# Editing a nanobody against a Williamsia anti-anti-sigma factor

The target, an anti-anti-sigma factor from Williamsia: MTSDLLPTNADSRQTASFHPAKWAFSVSVDAVTDRHALVRVHGDVDMLTSPRLLACINDAIVGYSEVTVDLSDVNFFSCAAAEIILAAYTRRPEGFRILAPSRAARRVLDLFENDRLFYDIGLESRP

The starting binder, a 126-residue nanobody: QVQLQESGGGLVQAGGSLRLSCAASERLSSDSAVGWFRQGPGKEREFAAAITLRYGILYYADSVKGRFTISRDNDKNTVYLQMNSLKPDDTAVYYCAAVLKYIPGRAMREETYKYWGQGTQVTVSS

The two are predicted to dock like this:
């Protein structure tokens, strides 16, 4: 078990109480295959952290033909964050998808009404 | 010229933990990236983890995700690899590597990194 004192990957902490002082924003890239990257996002995506999200997505898109962004552990998701996601999708609509967005992320992304963004993971674009 | 010095390797029982350190001989700029690669017995050297320094983007090989954590100490020119839940298959020489001007999309490629340490042995026994 990874302690709270180490740099964190939030996938191991779904059941833990999340406090901003103990839980830092993080973004990481996992190579699923030579052609497919999974970008994992944890924490709050706001004005202070969205440059790191943008940089990570751009890096993954350059390096991989298929990119999936996992927003399941996102607690806050601004309109600026949604614009980053949609701009990336618009640049490459084939091979860019969202995996399991949290309620916060889904609410904002649904305002842009882009159903294709959610295909391939069993999610509806809207309730 | 940047020189890298790994430390923290050793013998550990399966399920145990080790923390590797990579100290750079000079401060690495925000344009840099640092990675960890490993070469097991009879295997090709493979990517394990990396961090980019400007935005702290973390990269993990699928074989180590959830068990290994890469981090850095901004004050000490040092990058760490915390290795938990070690398995015999993690036995390898671990190399720290760096590139001074990271080009996006290439963090997991061995060819990206121009400066390499001499490696530190990690042995995981059953």
């Amino acid at each position: 078990m990874t302690s709270d004192l180490l740099p964190t990957n939030a996938d191991s902490r779904q059941t833990a109480s999340f406090h901003p002082a103990k839980w830092a924003f993080s973004v990481s890239v996992d190579a699923v295959t030579d052609r497919h990257a999974l970008v994992r996002v944890h924490g709050d995506v706001d004005m202070l952290t969205s440059p790191r999200l943008l940089a990570c997505i751009n890096d993954a898109i350059v390096g991989y033909s298929e990119v999936t962004v996992d927003l399941s552990d996102v607690n806050f998701f601004s309109c600026a964050a949604a614009e980053i996601i949609l701009a990336a999708y618009t640049r490459r609509p084939e091979g860019f998808r969202i995996l399991a967005p949290s309620r916060a992320a889904r609410r904002v992304l649904d305002l842009f009404e882009n159903d294709r963004l959610f295909y391939d993971i069993g999610l509806e674009s809207r309730p | 010229q940047v020189q890298l010095q790994e430390s923290g390797g050793g013998l550990v029982q399966a399920g145990g933990s080790l923390r590797l350190s990579c100290a750079a001989s000079e401060r690495l700029s925000s344009d840099s990236a640092v990675g960890w690669f490993r070469q097991g017995p009879g295997k090709e050297r493979e990517f394990a983890a990396a961090i980019t320094l400007r935005y702290g983007i973390l990269y993990y090989a699928d074989s180590v995700k959830g068990r290994f954590t890469i981090s850095r100490d901004n004050d000490k020119n040092t990058v760490y690899l915390q290795m938990n839940s070690l398995k015999p298959d993690d036995t390898a020489v671990y190399y720290c590597a760096a590139v001074l001007k990271y080009i996006p999309g290439r963090a997991m490629r061995e060819e990206t990194y121009k400066y390499w340490g001499q490696g530190t042995q990690v042995t995981v026994s059953s």

Nothing here has been measured: every structure and every effect on binding is a model's prediction. Residues are numbered sequentially along each chain, not by an antibody scheme.

## The site

The site combines a target strand running through V27 to A31 with a helix carrying R52, A55, C56 and D59. Binder L58, in the CDR2 loop, and framework residue Y60 pair with the strand through backbone hydrogen bonds, while binder K65 forms a salt bridge with target D30.

On the helix side, binder Y55 and I57 rest against the target, and binder Y59, Y102, P104 and G105 gather around target D59. Each design is compared with the baseline, the best binder so far, which at first is the starting sequence.

## Design 1: Y59D

Problem: How does Y59D, in CDR2, change affinity for the target?

Solution: It is predicted to lower it sharply. Binder Y59 lies against target V29 and hydrogen bonds to target D59, whereas the aspartate variant has no reliable bound pose. The edit removes an aromatic ring and puts a negative charge near the target's own, and either could be responsible. Tyrosine stays.

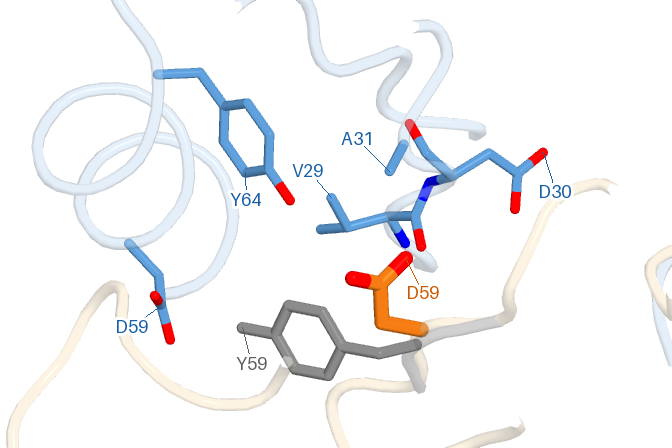
Y59D laid onto the earlier pose, with the old side chain gray, the new one orange, and target V29, D30, A31, D59 and Y64 blue. Throughout, dashed lines are the polar contacts of just the one model drawn; some don't hold up in repeat predictions, and the text doesn't count them.

## Design 2: R106N

Problem: Does the R106N variant hold on to the target more tightly?

Solution: Seemingly not; its predicted grip stays similar. Binder R106, in CDR3, only grazes target D59. With asparagine the pose shifts and this position makes no lasting contact, suggesting that the arginine contributes little here. The baseline is unchanged.

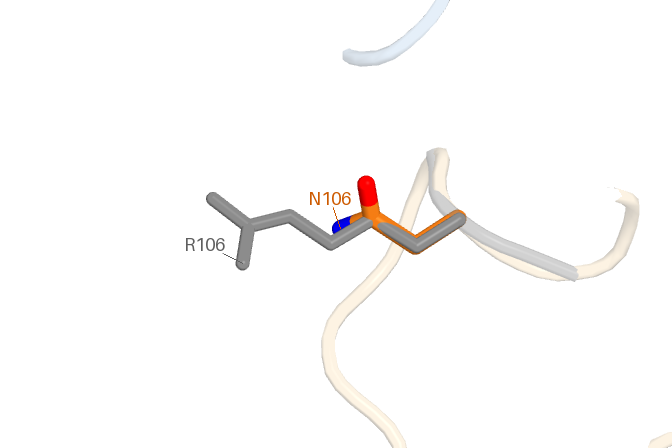
R106N, with the old binder laid onto the new pose and no target residue close enough to draw.

## Design 3: I57R

Problem: Is I57R an upgrade over the baseline for binding?

Solution: No, it's a large predicted downgrade. Binder I57, in CDR2, nestles against A55 and C56 on the target helix. With arginine, the binder can no longer be placed with confidence. A long, charged side chain is probably a poor match for this small nonpolar patch, and the edit is dropped.

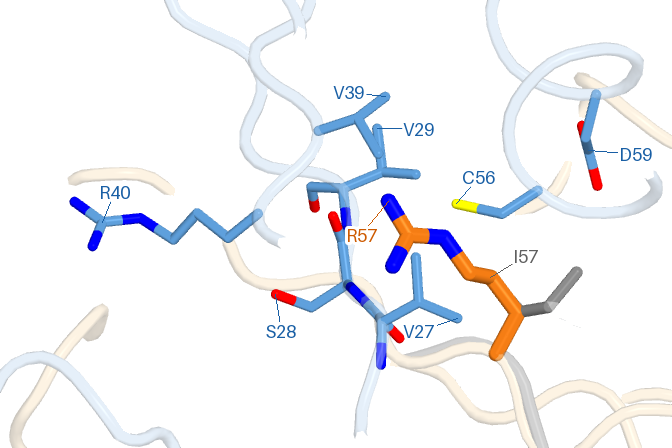
I57R laid onto the earlier pose, with target residues including V27, V29, R40, C56 and D59.

## Design 4: I57M

Problem: If the I57M variant were made, would it lose grip on the target?

Solution: Yes, its grip is expected to loosen greatly. Methionine is nonpolar too, yet no convincing complex replaces the one in which isoleucine meets target A55 and C56. Taken with I57R, this suggests that the patch needs isoleucine's compact, branched shape as well as its hydrophobicity. I57 stays.

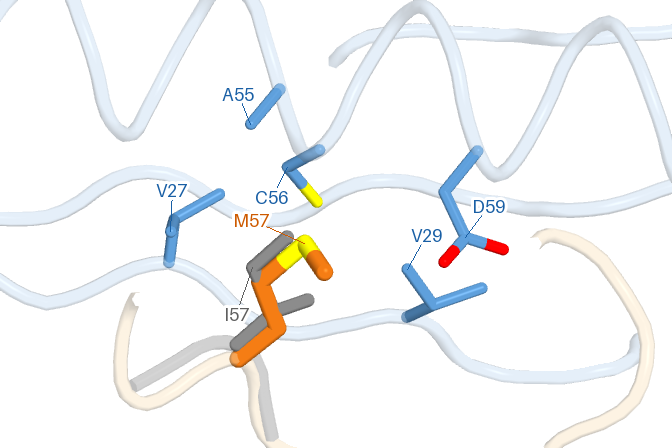
I57M beside target V27, V29, A55, C56 and D59.

## Design 5: L58V

Problem: Could you help me understand the effect of L58V on how well the binder recognises the target?

Solution: Predicted recognition suffers badly. Binder L58 makes backbone hydrogen bonds with target V27 and V29 and leans on S28; with valine, the pose becomes uncertain. Valine offers the same backbone groups, so its shorter side chain, which branches right beside the backbone, may disturb how the strands fit together. Leucine is retained.

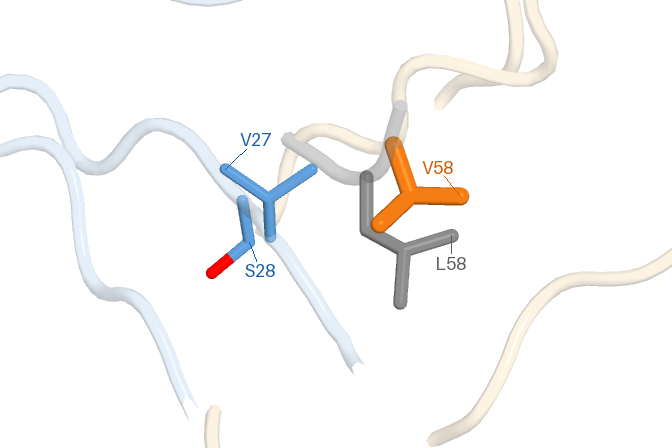
L58V beside target V27 and S28.

## Design 6: Y102D

Problem: Does Y102D affect how the binder binds the target?

Solution: It seems to: modelled binding is far weaker. Binder Y102, in CDR3, both presses against target D59 and hydrogen bonds to it. The aspartate variant yields no dependable pose, plausibly because a short, negative side chain cannot replace those contacts and would repel the target's carboxylate. The edit is discarded.

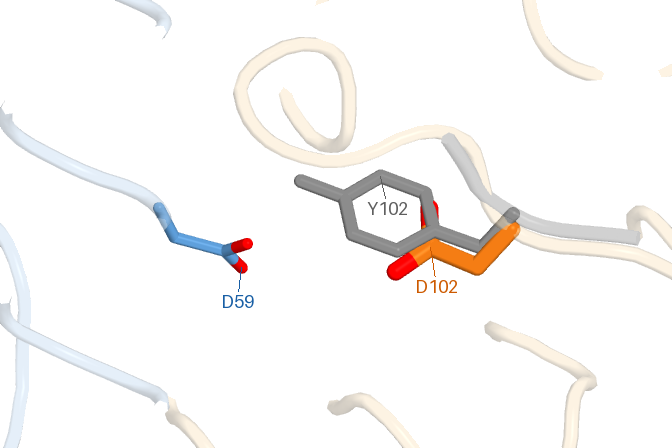
Y102D beside target D59.

## Design 7: R106K

Problem: How does R106K change affinity for the target?

Solution: It leaves predicted affinity about the same. Lysine keeps the positive charge and, like arginine, only brushes target D59. Since neutral asparagine fares similarly, charge at this position appears to matter little in this baseline. R106 stays.

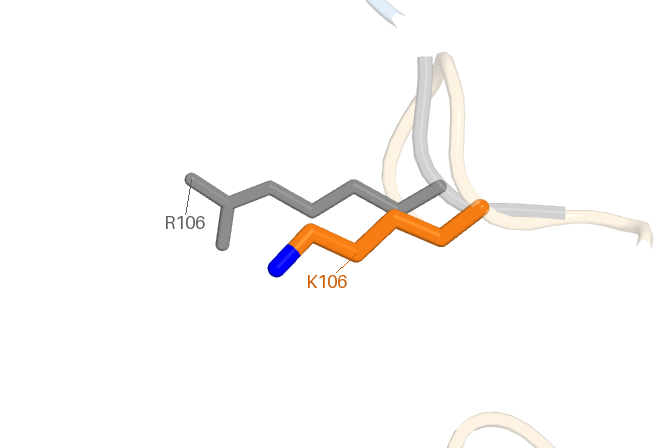
R106K, with no target residue close enough to draw.

## Design 8: M108D

Problem: Does the M108D variant hold on to the target more tightly?

Solution: Seemingly yes; its computed grip tightens. Binder M108, in CDR3, lies across target V29, D30 and A31. Aspartate instead hydrogen bonds to target Y64, the pose shifts, and binder L58 loses its backbone bond to target V27.

A carboxylate is a good acceptor for a tyrosine hydroxyl, so the new bond may outweigh the lost contacts, though the shift could also contribute. M108D joins the baseline.

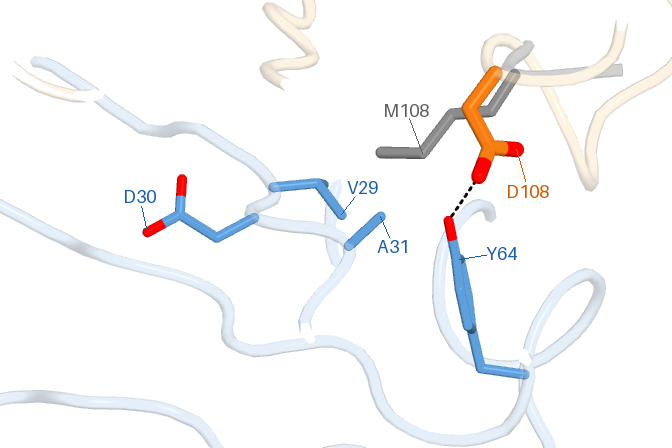
M108D beside target V29, D30, A31 and Y64.

## Design 9: G105F

Problem: Is G105F an upgrade over the baseline for binding?

Solution: No, it's predicted to be a severe downgrade. Binder G105, in CDR3, hydrogen bonds to target D59 through its backbone, and the phenylalanine variant has no trustworthy pose. Glycine allows close approaches and unusual backbone angles, so a bulky ring may crowd the helix or reshape the loop. Glycine stays.

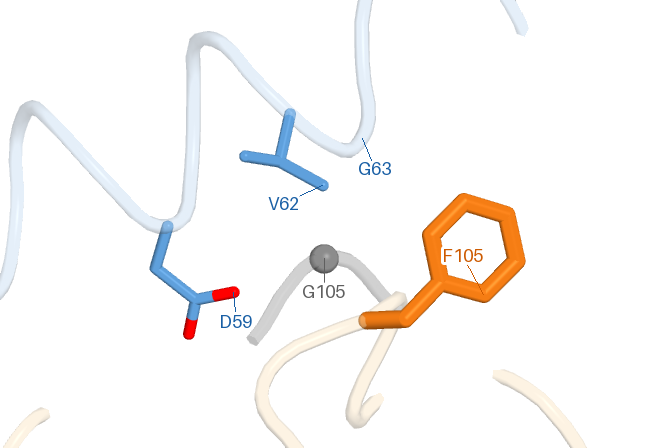
G105F beside target D59, V62 and G63.

## Design 10: Y102T

Problem: If the Y102T variant were made, would it lose grip on the target?

Solution: Yes, its modelled grip loosens greatly. Where tyrosine touches and hydrogen bonds to target D59, threonine leaves the binder's placement unresolved. Both have a hydroxyl, but threonine, like aspartate, probably lacks the reach and surface of the ring. The edit is dropped.

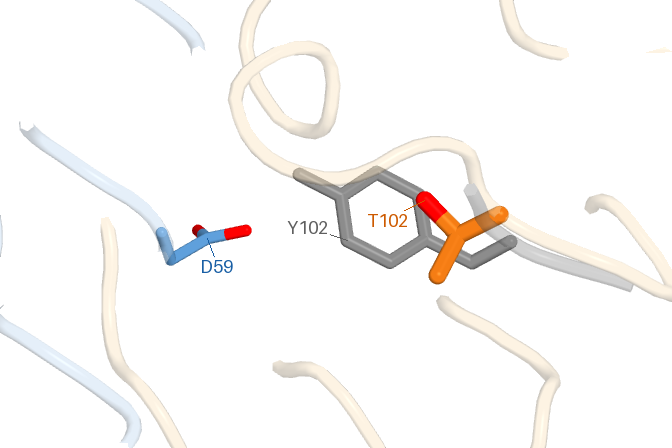
Y102T beside target D59.

## Design 11: T112V

Problem: What effect does T112V have on how well the binder recognises the target?

Solution: Predicted recognition improves. Neither threonine nor valine at this CDR3 position keeps contact with the target, so direct contacts don't explain the gain. The pose shifts, however, and binder L58 regains its backbone bond to target V27. Swapping a hydroxyl for a methyl may act indirectly, by changing how the loop sits. The baseline now carries M108D and T112V.

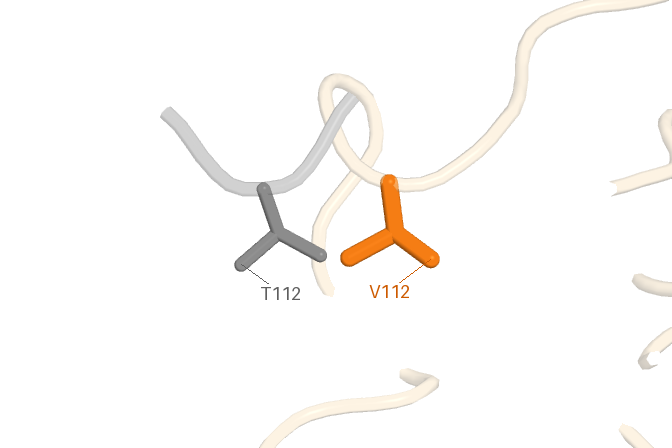
T112V, with no target residue close enough to draw.

## Design 12: G56E

Problem: Can you tell me whether G56E affects how the binder binds the target?

Solution: It seems to: computed binding improves. This CDR2 position only skims target V27 and R52, both before and after the edit, although the pose shifts. Attraction between the new negative charge and target R52 is a plausible reason, but such light contact doesn't establish it. G56E is carried forward.

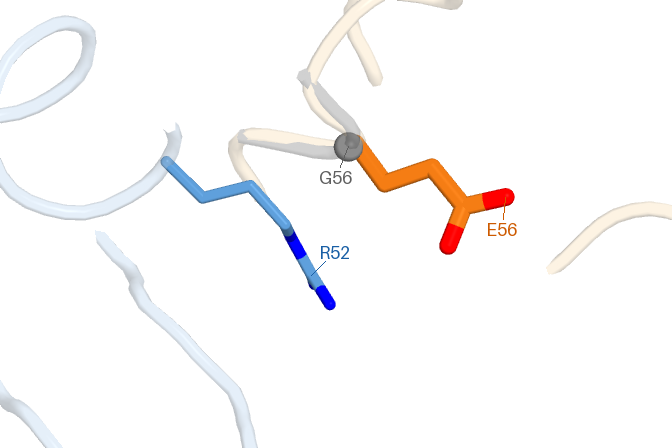
G56E beside target R52.

## Design 13: Y59F

Problem: How does Y59F change affinity for the target?

Solution: It is predicted to raise it. Removing the hydroxyl ends this residue's hydrogen bond to target D59, but the ring now rests on both target V29 and D59. Elsewhere, binder K65 loses its salt bridge to target D30.

Read alongside Y59D, this suggests that the ring is the valuable part. The hydroxyl may be dispensable because target D59 has other hydrogen bond partners in CDR3. Y59F enters the baseline.

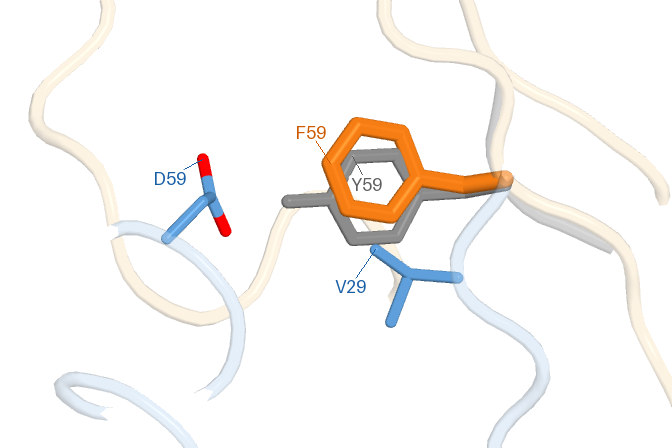
Y59F beside target V29 and D59.

## Design 14: L58I

Problem: Does the L58I variant hold on to the target more tightly?

Solution: Seemingly not; its predicted grip is far looser. Isoleucine keeps the contact with target S28 and the backbone bond to V29, but loses the one to V27. Binder Y60 also comes away from target S28.

The V27 bond alone may not explain so large a drop, since M108D loses it too and still improves. Isoleucine and valine both branch at the beta carbon, which hints that this shape fits poorly here. L58 stays.

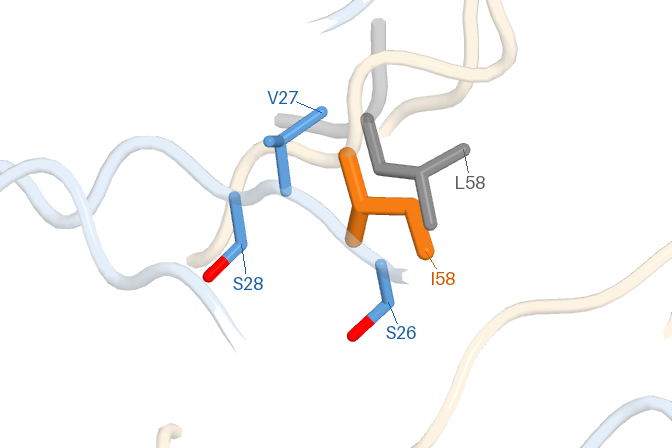
L58I beside target S26, V27 and S28.

## Design 15: Y102R

Problem: Is Y102R an upgrade over the baseline for binding?

Solution: No, it's a predicted downgrade. Arginine trades tyrosine's hydrogen bond and packing for a salt bridge with target D59, and binder K65 recovers its salt bridge with target D30. Its length and positive charge may explain why it costs less than aspartate or threonine, but they apparently cannot replace the ring's fit. Y102 is retained.

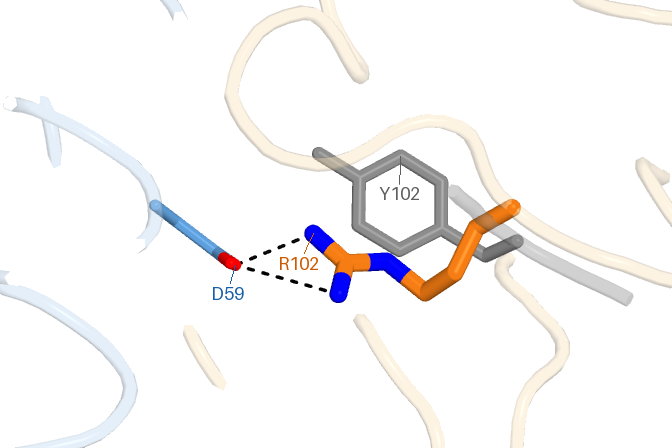
Y102R beside target D59.

## Design 16: R109N

Problem: If the R109N variant were made, would it lose grip on the target?

Solution: No, its grip is expected to stay about the same. Binder R109, in CDR3, forms a salt bridge with target D34, while asparagine has no stable contact. Binder R106 also loses its salt bridge to target D34, its contact with G63 and its hydrogen bond to Y64.

The contacts don't explain why these losses cost so little; perhaps water readily replaces them on these target loops. With no gain, R109 stays.

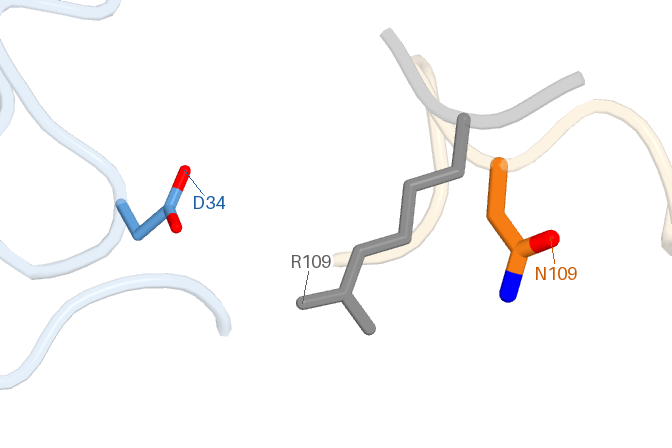
R109N beside target D34.

## The resulting binder: G56E, Y59F, M108D and T112V

The best sequence overall comes from design 13: QVQLQESGGGLVQAGGSLRLSCAASERLSSDSAVGWFRQGPGKEREFAAAITLRYEILFYADSVKGRFTISRDNDKNTVYLQMNSLKPDDTAVYYCAAVLKYIPGRADREEVYKYWGQGTQVTVSS

With these four edits, it is predicted to bind far better than the starting nanobody, and its interface is modelled with confidence. In this complex, binder E56 forms a salt bridge with target R52, which supports the electrostatic reading of G56E.

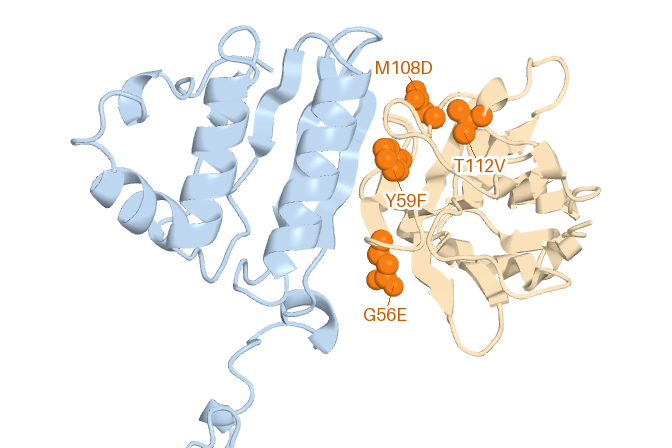
The whole final complex, with the target pale blue, the binder pale orange, and the side chains from G56E, Y59F, M108D and T112V as orange spheres.

## What this target wants from a binder

Along the target strand, the predictions favor backbone pairing through binder L58 and Y60, with leucine at 58 strongly preferred to beta-branched valine or isoleucine. Against the helix, they favor isoleucine at binder 57 over arginine or methionine, and glutamate at 56 near target R52. Binder Y55 also lies on this helix, though no edit tests it.

Around target D59, the predictions favor close-fitting rings and a tight loop: phenylalanine at binder 59, tyrosine at 102 and glycine at 105. They argue against aspartate at 59 or 102, a short side chain at 102 and bulk at 105. Even a salt bridge from 102 falls short of tyrosine.

Further along CDR3, they favor aspartate at 108 and valine at 112, although neither is among the final complex's steady contacts. Binder 106 and 109 tolerate the edits tried, which suggests that the predicted affinity rests mainly on the fit to the target's strand and helix.